The target is the bacterial small ribosomal subunit protein bS16.

Target sequence: MAVRIRLRRMGRKKRPFYRIVAADSRSPRDGRFIETLGTYNPLEEPASVEIQEERIFYWLQNGAQPTQTVKNLLRRKGLWLKWDLMKHGAAPEKIEEEFKKWEALQVERQKRLEAKKAQASRQTEDKAEEKAAEEQTNSEAQEA

Starting binder: GEEMEKEVEELYQIFKKEDEDVRIKYLVLNELYEDGGAKDEDYVDFLEFFLAYLRRKEKEKNQ

Predicted complex (target, then binder):
């Protein structure tokens, strides 16, 4: 029996919501599944991802194949890193150490993204201020 | 259909490196189409998000 880890659509209208499930690869996407392993809510900002870590690793250790989407969700949570370390026999202490390093890198990445957005916003505000000042100067010249 | 899938793939190639949320939402849509479970609402939800994203990026580049 080949097991896939894939998304299952919940909600149907303007409220997309997904479960991450282990299912037999022969089962239809809307059909039977074996176990719920997490959720993905794309409507939150940032998007909410919840994963049952012990259960996801159980299935991965038993040869379950995640879809590309599930791999990216695991990477977003640092769990694909943990899995890679587990596959290579790393001790739990080493896994936690590397995961904390990864978390620190995410904080730095977020800081750079926010700094880049702030710089772009400042440039936009500076251009708007220059244009407003030019318009003000021209109006004053006409009145004078 | 096939025309919609190609347009979505082209947009994905443009923005996949810039934003993780764009990449993941595209992958979700693609997975649903590959399994035959995609609905018009899934595509509309992605387009609405993506149009808002593109409008924001245009402001960042031109202003």
């Amino acid at each position: 029996m080949a097991v896939r880890i894939r998304l299952r659509r919940m909600g149907r209208k303007k409220r997309p919501f997904y479960r991450i499930v282990a299912a037999d690869s022969r089962s239809p996407r809307d059909g039977r599944f074996i176990e719920t392993l997490g959720t993905y809510n794309p409507l939150e900002e940032p998007a909410s991802v919840e994963i049952q870590e012990e259960r996801i690793f159980y299935w991965l250790q038993n040869g379950a194949q995640p879809t590309q989407t599930v791999k990216n969700l695991l990477r977003r949570k640092g769990l694909w890193l943990k899995w890679d370390l587990m596959k290579h026999g790393a001790a739990p202490e080493k896994i936690e150490e590397e995961f904390k390093k990864w978390e620190a890198l995410q904080v730095e990445r977020q800081k750079r993204l926010e700094a880049k957005k702030a710089q772009a916003s400042r440039q936009t505000e500076d251009k708007a201020e220059e244009k407003a000042a030019e318009e003000q100067t021209n109006s004053e010249a006409q009145e004078a | 259909g096939e025309e919609m899938e190609k347009e979505v793939e082209e947009l994905y190639q443009i923005f996949k490196k810039e934003d993780e949320d764009v990449r993941i939402k595209y992958l979700v849509l693609n997975e649903l189409y590959e399994d035959g479970g995609a609905k018009d609402e899934d595509y509309v939800d992605f387009l609405e998000f993506f149009l808002a994203y593109l409008r924001r990026k245009e402001k960042e580049k031109n202003q």

All structures and binding outcomes here are predicted from models of the target–binder complex, not measured.

Q: What does E31Q+D45Q do to the starting binder, our initial parent sequence?

A: It is predicted to impair binding severely. In the parent, binder Glu31 forms a salt bridge with target Arg29 and hydrogen-bonds to Thr67, Thr69 and the Leu7 backbone, while binder Asp45 rests against target Pro16. The mutant cannot be placed reliably. Losing negative charge may be responsible, but neither edit is isolated.

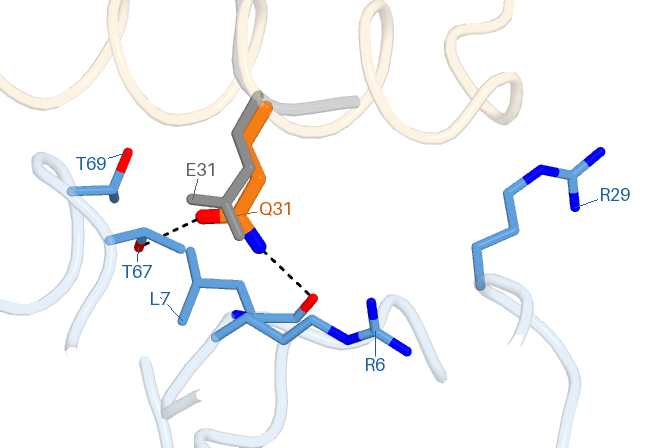
E31Q, with the old side chain gray, the new one orange, and target residues including Leu7, Arg29, Thr67 and Thr69 blue. Each close-up shows one of several predicted models, with close polar atoms joined by dashes; a bond that most other predictions lack is treated as absent in the text.

Q: How does E31T+Q63E fare?

A: This pair is predicted to impair binding greatly. Threonine shortens and neutralizes binder position 31, while Q63E charges a binder loop residue that touched target Thr124. No dependable pose emerges to separate their effects.

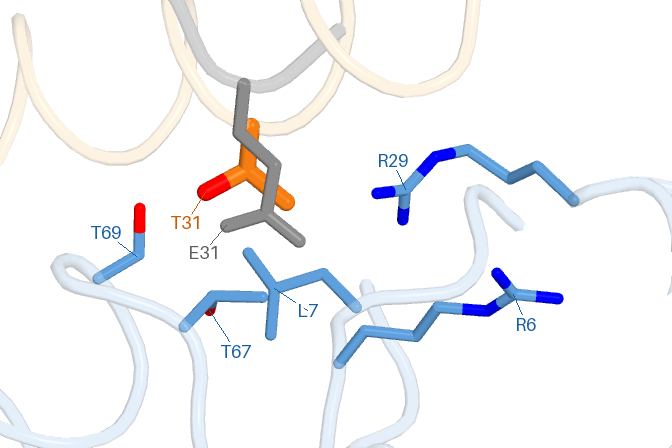
E31T overlaid on the parent's pose, near target Arg29, Thr67 and Thr69.

Q: What follows from K39D+E41D?

A: The edits are predicted to impair binding. Binder Lys39 has no lasting target contact, whereas binder Glu41 pairs with target Arg9 and leans on Lys13. A shorter acid might reach Arg9 poorly, but the mutant's placement is uncertain and either edit could matter.

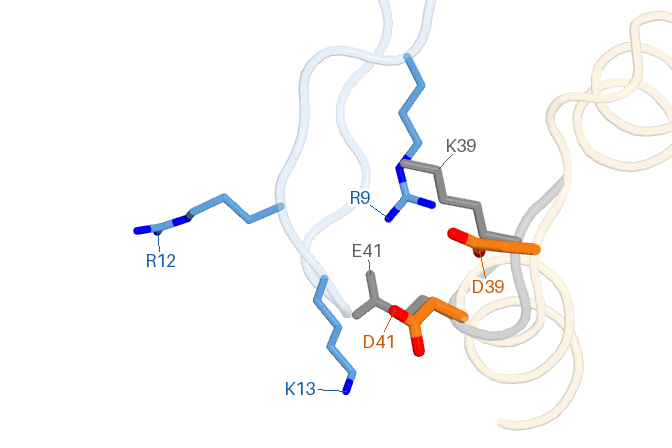
K39D+E41D near target Arg9, Arg12 and Lys13.

Q: What is the effect of L32Y?

A: Tyrosine is predicted to impair binding. Binder Leu32 lies against target Arg29, where a rigid ring may fit badly, though the model gives no trustworthy pose to check.

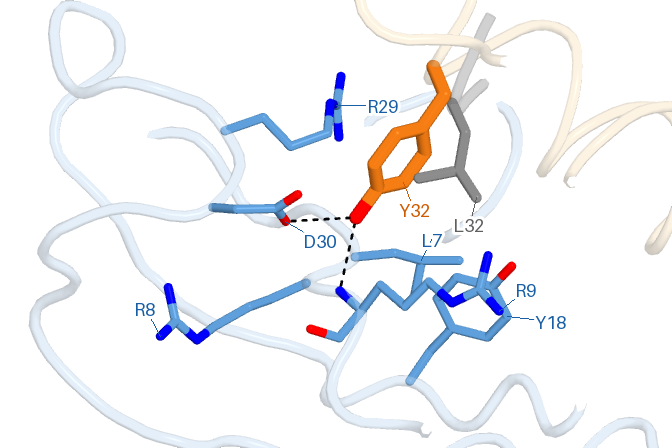
L32Y near target Arg9, Tyr18 and Arg29.

Q: What does E31T do alone?

A: By itself, it is predicted to impair binding sharply, so Q63E is not needed to explain the earlier loss. The pose is again unresolved. Glutamate probably supplies both the reach and the charge to engage target Arg29, Thr67 and Thr69.

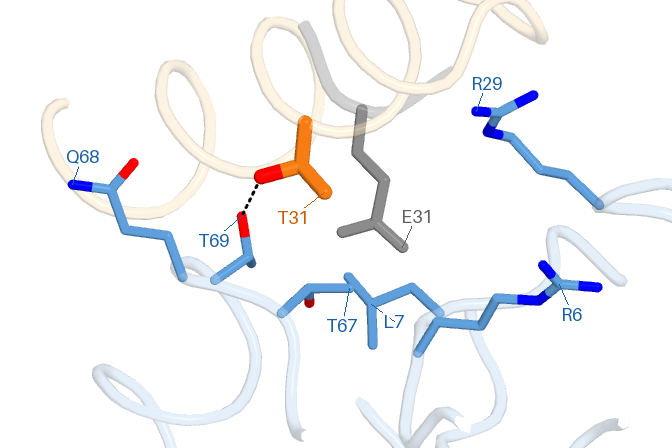
E31T near target Arg29, Thr67 and Thr69.

Q: How does K25M compare with the parent?

A: K25M is predicted to improve binding and enters the parent sequence. On the binder's second helix, Lys25 touched target Pro42, and methionine also reaches Tyr18. A flexible, uncharged chain plausibly suits these rings better. The binder also shifts, with its Gly37 backbone gaining a hydrogen bond to target Arg29 and its Asp21 escaping the like charge of target Glu45.

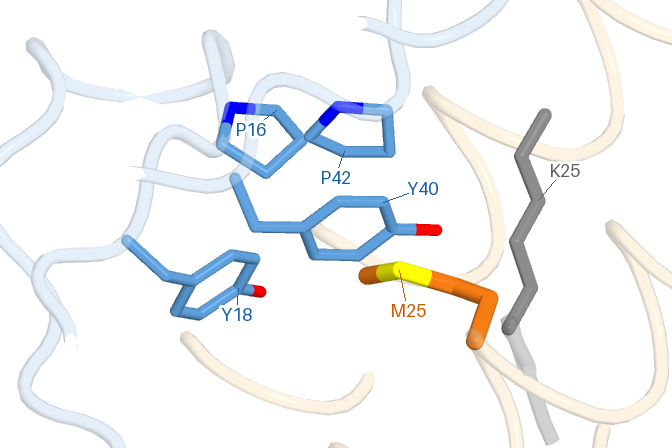
K25M near target Tyr18, Tyr40 and Pro42.

Q: What happens with F49I?

A: The swap is predicted to impair binding heavily. Phe49, on the binder's third helix, touches target Pro42, and isoleucine adds Pro16 and Leu43. However, binder Met25 leaves Pro42, and binder Lys39 loses a salt bridge to target Asp30. The branched side chain may seat the helices less well than the flat ring.

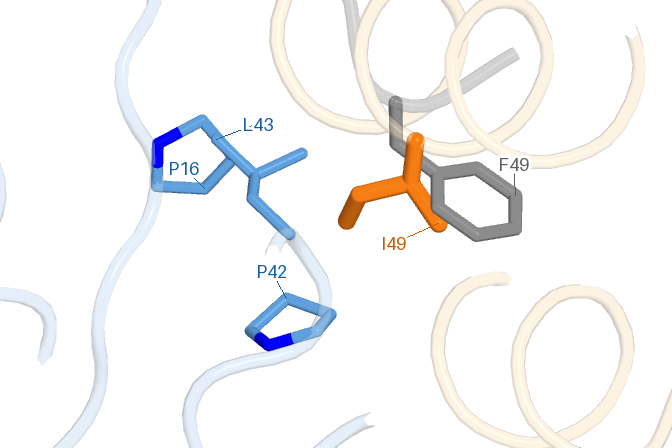
F49I near target Pro16, Pro42 and Leu43.

Q: And A52P?

A: This mutant is predicted to impair binding greatly. Binder Ala52 only grazes target Leu43, and the mutant has no reliable pose. Proline lacks a backbone hydrogen-bond donor, so it probably distorts the third helix.

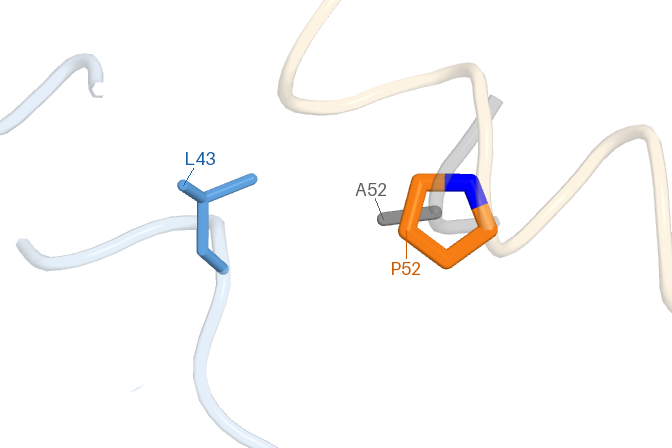
A52P overlaid on the parent's pose, near target Leu43.

Q: What does V28P do?

A: It is predicted to impair binding severely, leaving the pose uncertain. Binder Val28 sits against target Leu7, Tyr18 and Tyr40. Proline could both disturb that hydrophobic packing and kink the second helix.

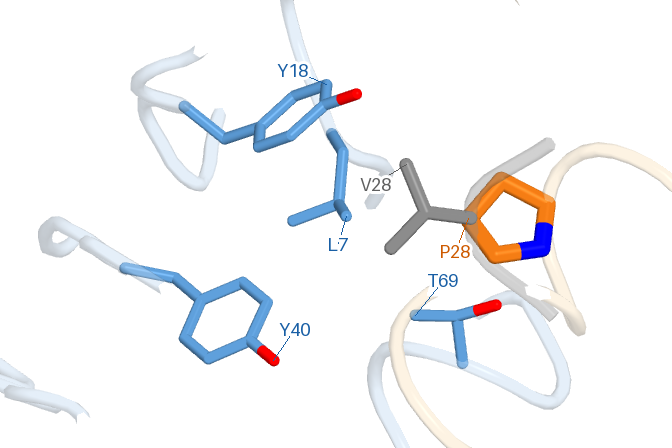
V28P near target Leu7, Tyr18 and Tyr40.

Q: What comes of I24M?

A: Methionine is predicted to improve binding and is kept. It preserves binder Ile24's contacts with target Tyr40 and Leu73 and extends to Asn72, suggesting that a longer, flexible chain fills this site better. Binder Glu20 also gains a salt bridge to target Arg76.

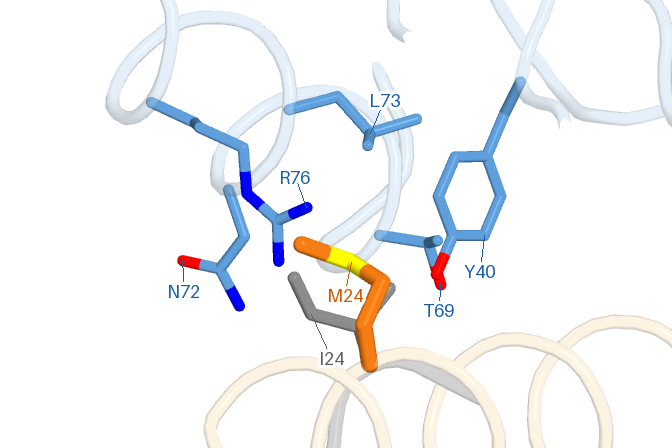
I24M near target Tyr40, Asn72 and Leu73.

Q: How does D42A fare?

A: D42A is predicted to improve binding and is carried forward. Binder Asp42 was by now paired with target Arg29, whereas alanine merely brushes Arg9 and Arg29. As the pose shifts, binder Asp40 takes over the Arg29 salt bridge and binder Asp21 hydrogen-bonds to the target's Ala47 backbone. These gains may outweigh the contacts that binder Glu20, Met25 and Val28 give up.

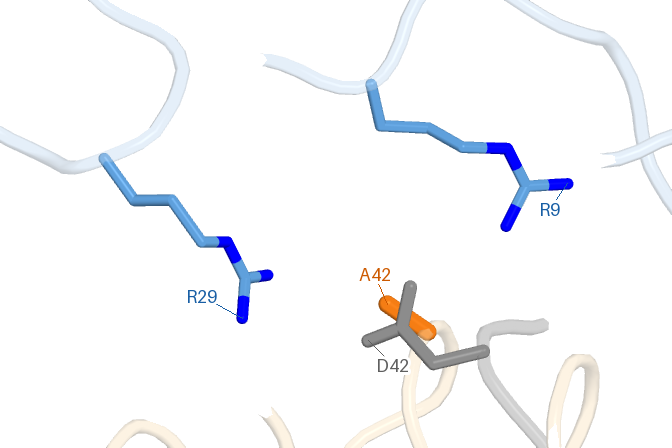
D42A near target Arg9 and Arg29.

Q: What is the result of E20D+A42L?

A: Together they are predicted to improve binding, and both join the parent sequence. Binder Asp20 keeps the salt bridge Glu20 had with target Arg109. Binder Leu42 lies against Arg9 and Arg29, perhaps using their hydrocarbon stems, while binder Met24 and Glu31 settle against target Thr69. The added packing is a plausible cause, but neither edit is tested alone.

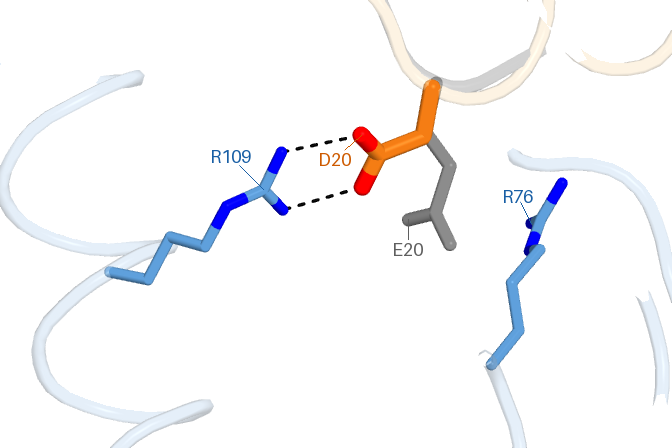
E20D near target Arg76 and Arg109.

Q: What about L42W?

A: Tryptophan is predicted to leave binding about the same, so leucine stays. It keeps contact with target Arg9 and trades Arg29 for Lys13. Binder Glu41 gains a salt bridge to Lys13, but binder Met24 and Glu31 lose packing against target Thr69. These changes may cancel.

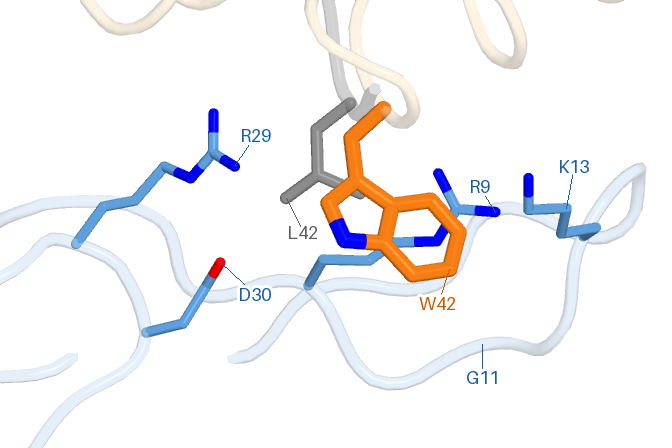
L42W near target Arg9, Lys13 and Arg29.

Q: How does the binder respond to D45N?

A: This edit is predicted to impair binding sharply. Binder Asp45 now forms a salt bridge with target Arg9, touches Lys13 and hydrogen-bonds to the Lys14 backbone. Asparagine retains only the Lys13 contact. Because the side chains are so similar in size, charge is the likely requirement, which also fits the earlier mutant containing D45Q.

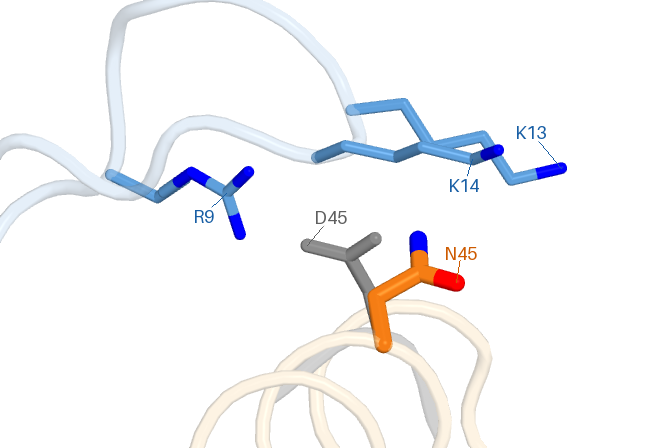
D45N near target Arg9, Lys13 and Lys14.

Q: What does D35R+E48D do?

A: The combination is predicted to impair binding heavily. Binder Asp35 only skimmed target Arg29. Arginine presses against it and hydrogen-bonds to the target's Ser27 backbone, but brings positive charge close to Arg6. At binder position 48, shortening the acid removes a faint contact with target Lys14. Repulsion is a reasonable suspect, although the edits are not separated.

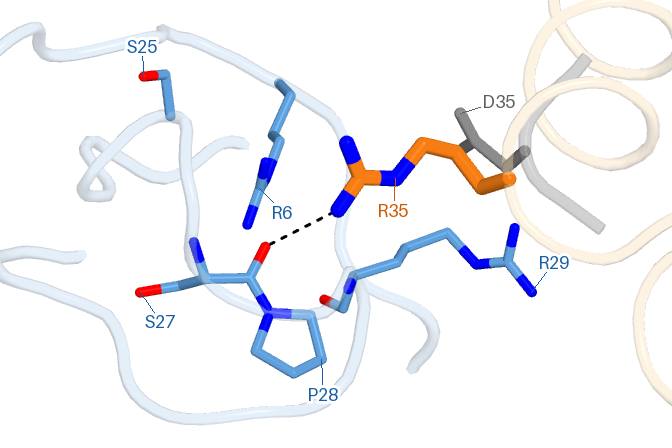
D35R near target Arg6, Ser27 and Arg29.

Q: What is the effect of R23M?

A: R23M is predicted to impair binding greatly. Binder Arg23 sits near the like-charged target Arg109, and methionine makes no stable target contact, so the local contacts do not explain the loss. The effect may be indirect: the pose shifts, pulling binder Asp21 from target Ala47 and binder Met24 from target Thr69.

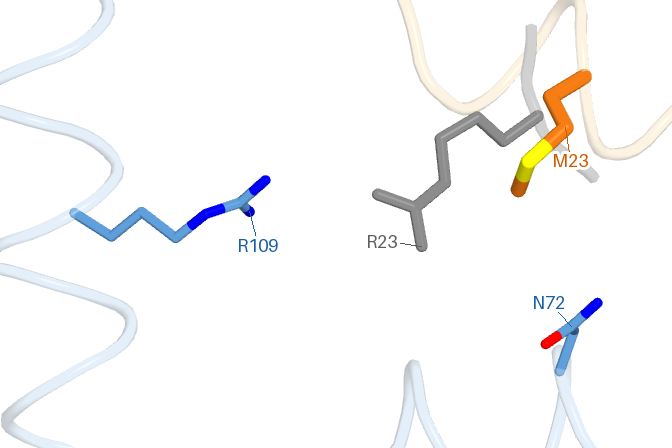
R23M near target Asn72 and Arg109.

The best design carries E20D+I24M+K25M+D42L relative to the start. It is predicted to bind far better, with a confidently modelled interface.

Final binder: GEEMEKEVEELYQIFKKEDDDVRMMYLVLNELYEDGGAKDELYVDFLEFFLAYLRRKEKEKNQ

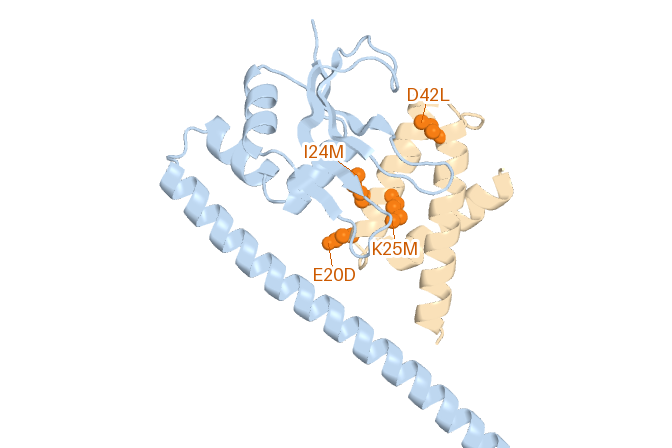
The final complex, with the target pale blue, the binder pale orange, and side chains that differ from the start as orange spheres.

The predictions favor acids facing this target's basic and polar patches. Binder Glu31 hydrogen-bonds to target Thr67 and Thr69, and binder Asp45 engages Arg9 and the Lys14 backbone. Binder Asp20, Asp21 and Asp40 pair with target Arg109, Arg76 and Arg29, respectively.

They also favor hydrophobic packing: binder Met24 against target Tyr40 and Leu73, and binder Phe49 against Pro16, Pro42 and Leu43. Methionine is preferred to lysine at binder position 25, although its direct contacts fade in the final pose. Position 42 suits a nonpolar side chain beside target Arg9 and Arg29, with no gain from enlarging leucine to tryptophan.

The models argue against neutralizing binder Glu31 or Asp45, putting proline in the contacting helices, or making the edits L32Y, F49I and R23M. More tentatively, they discourage added positive charge near target Arg6.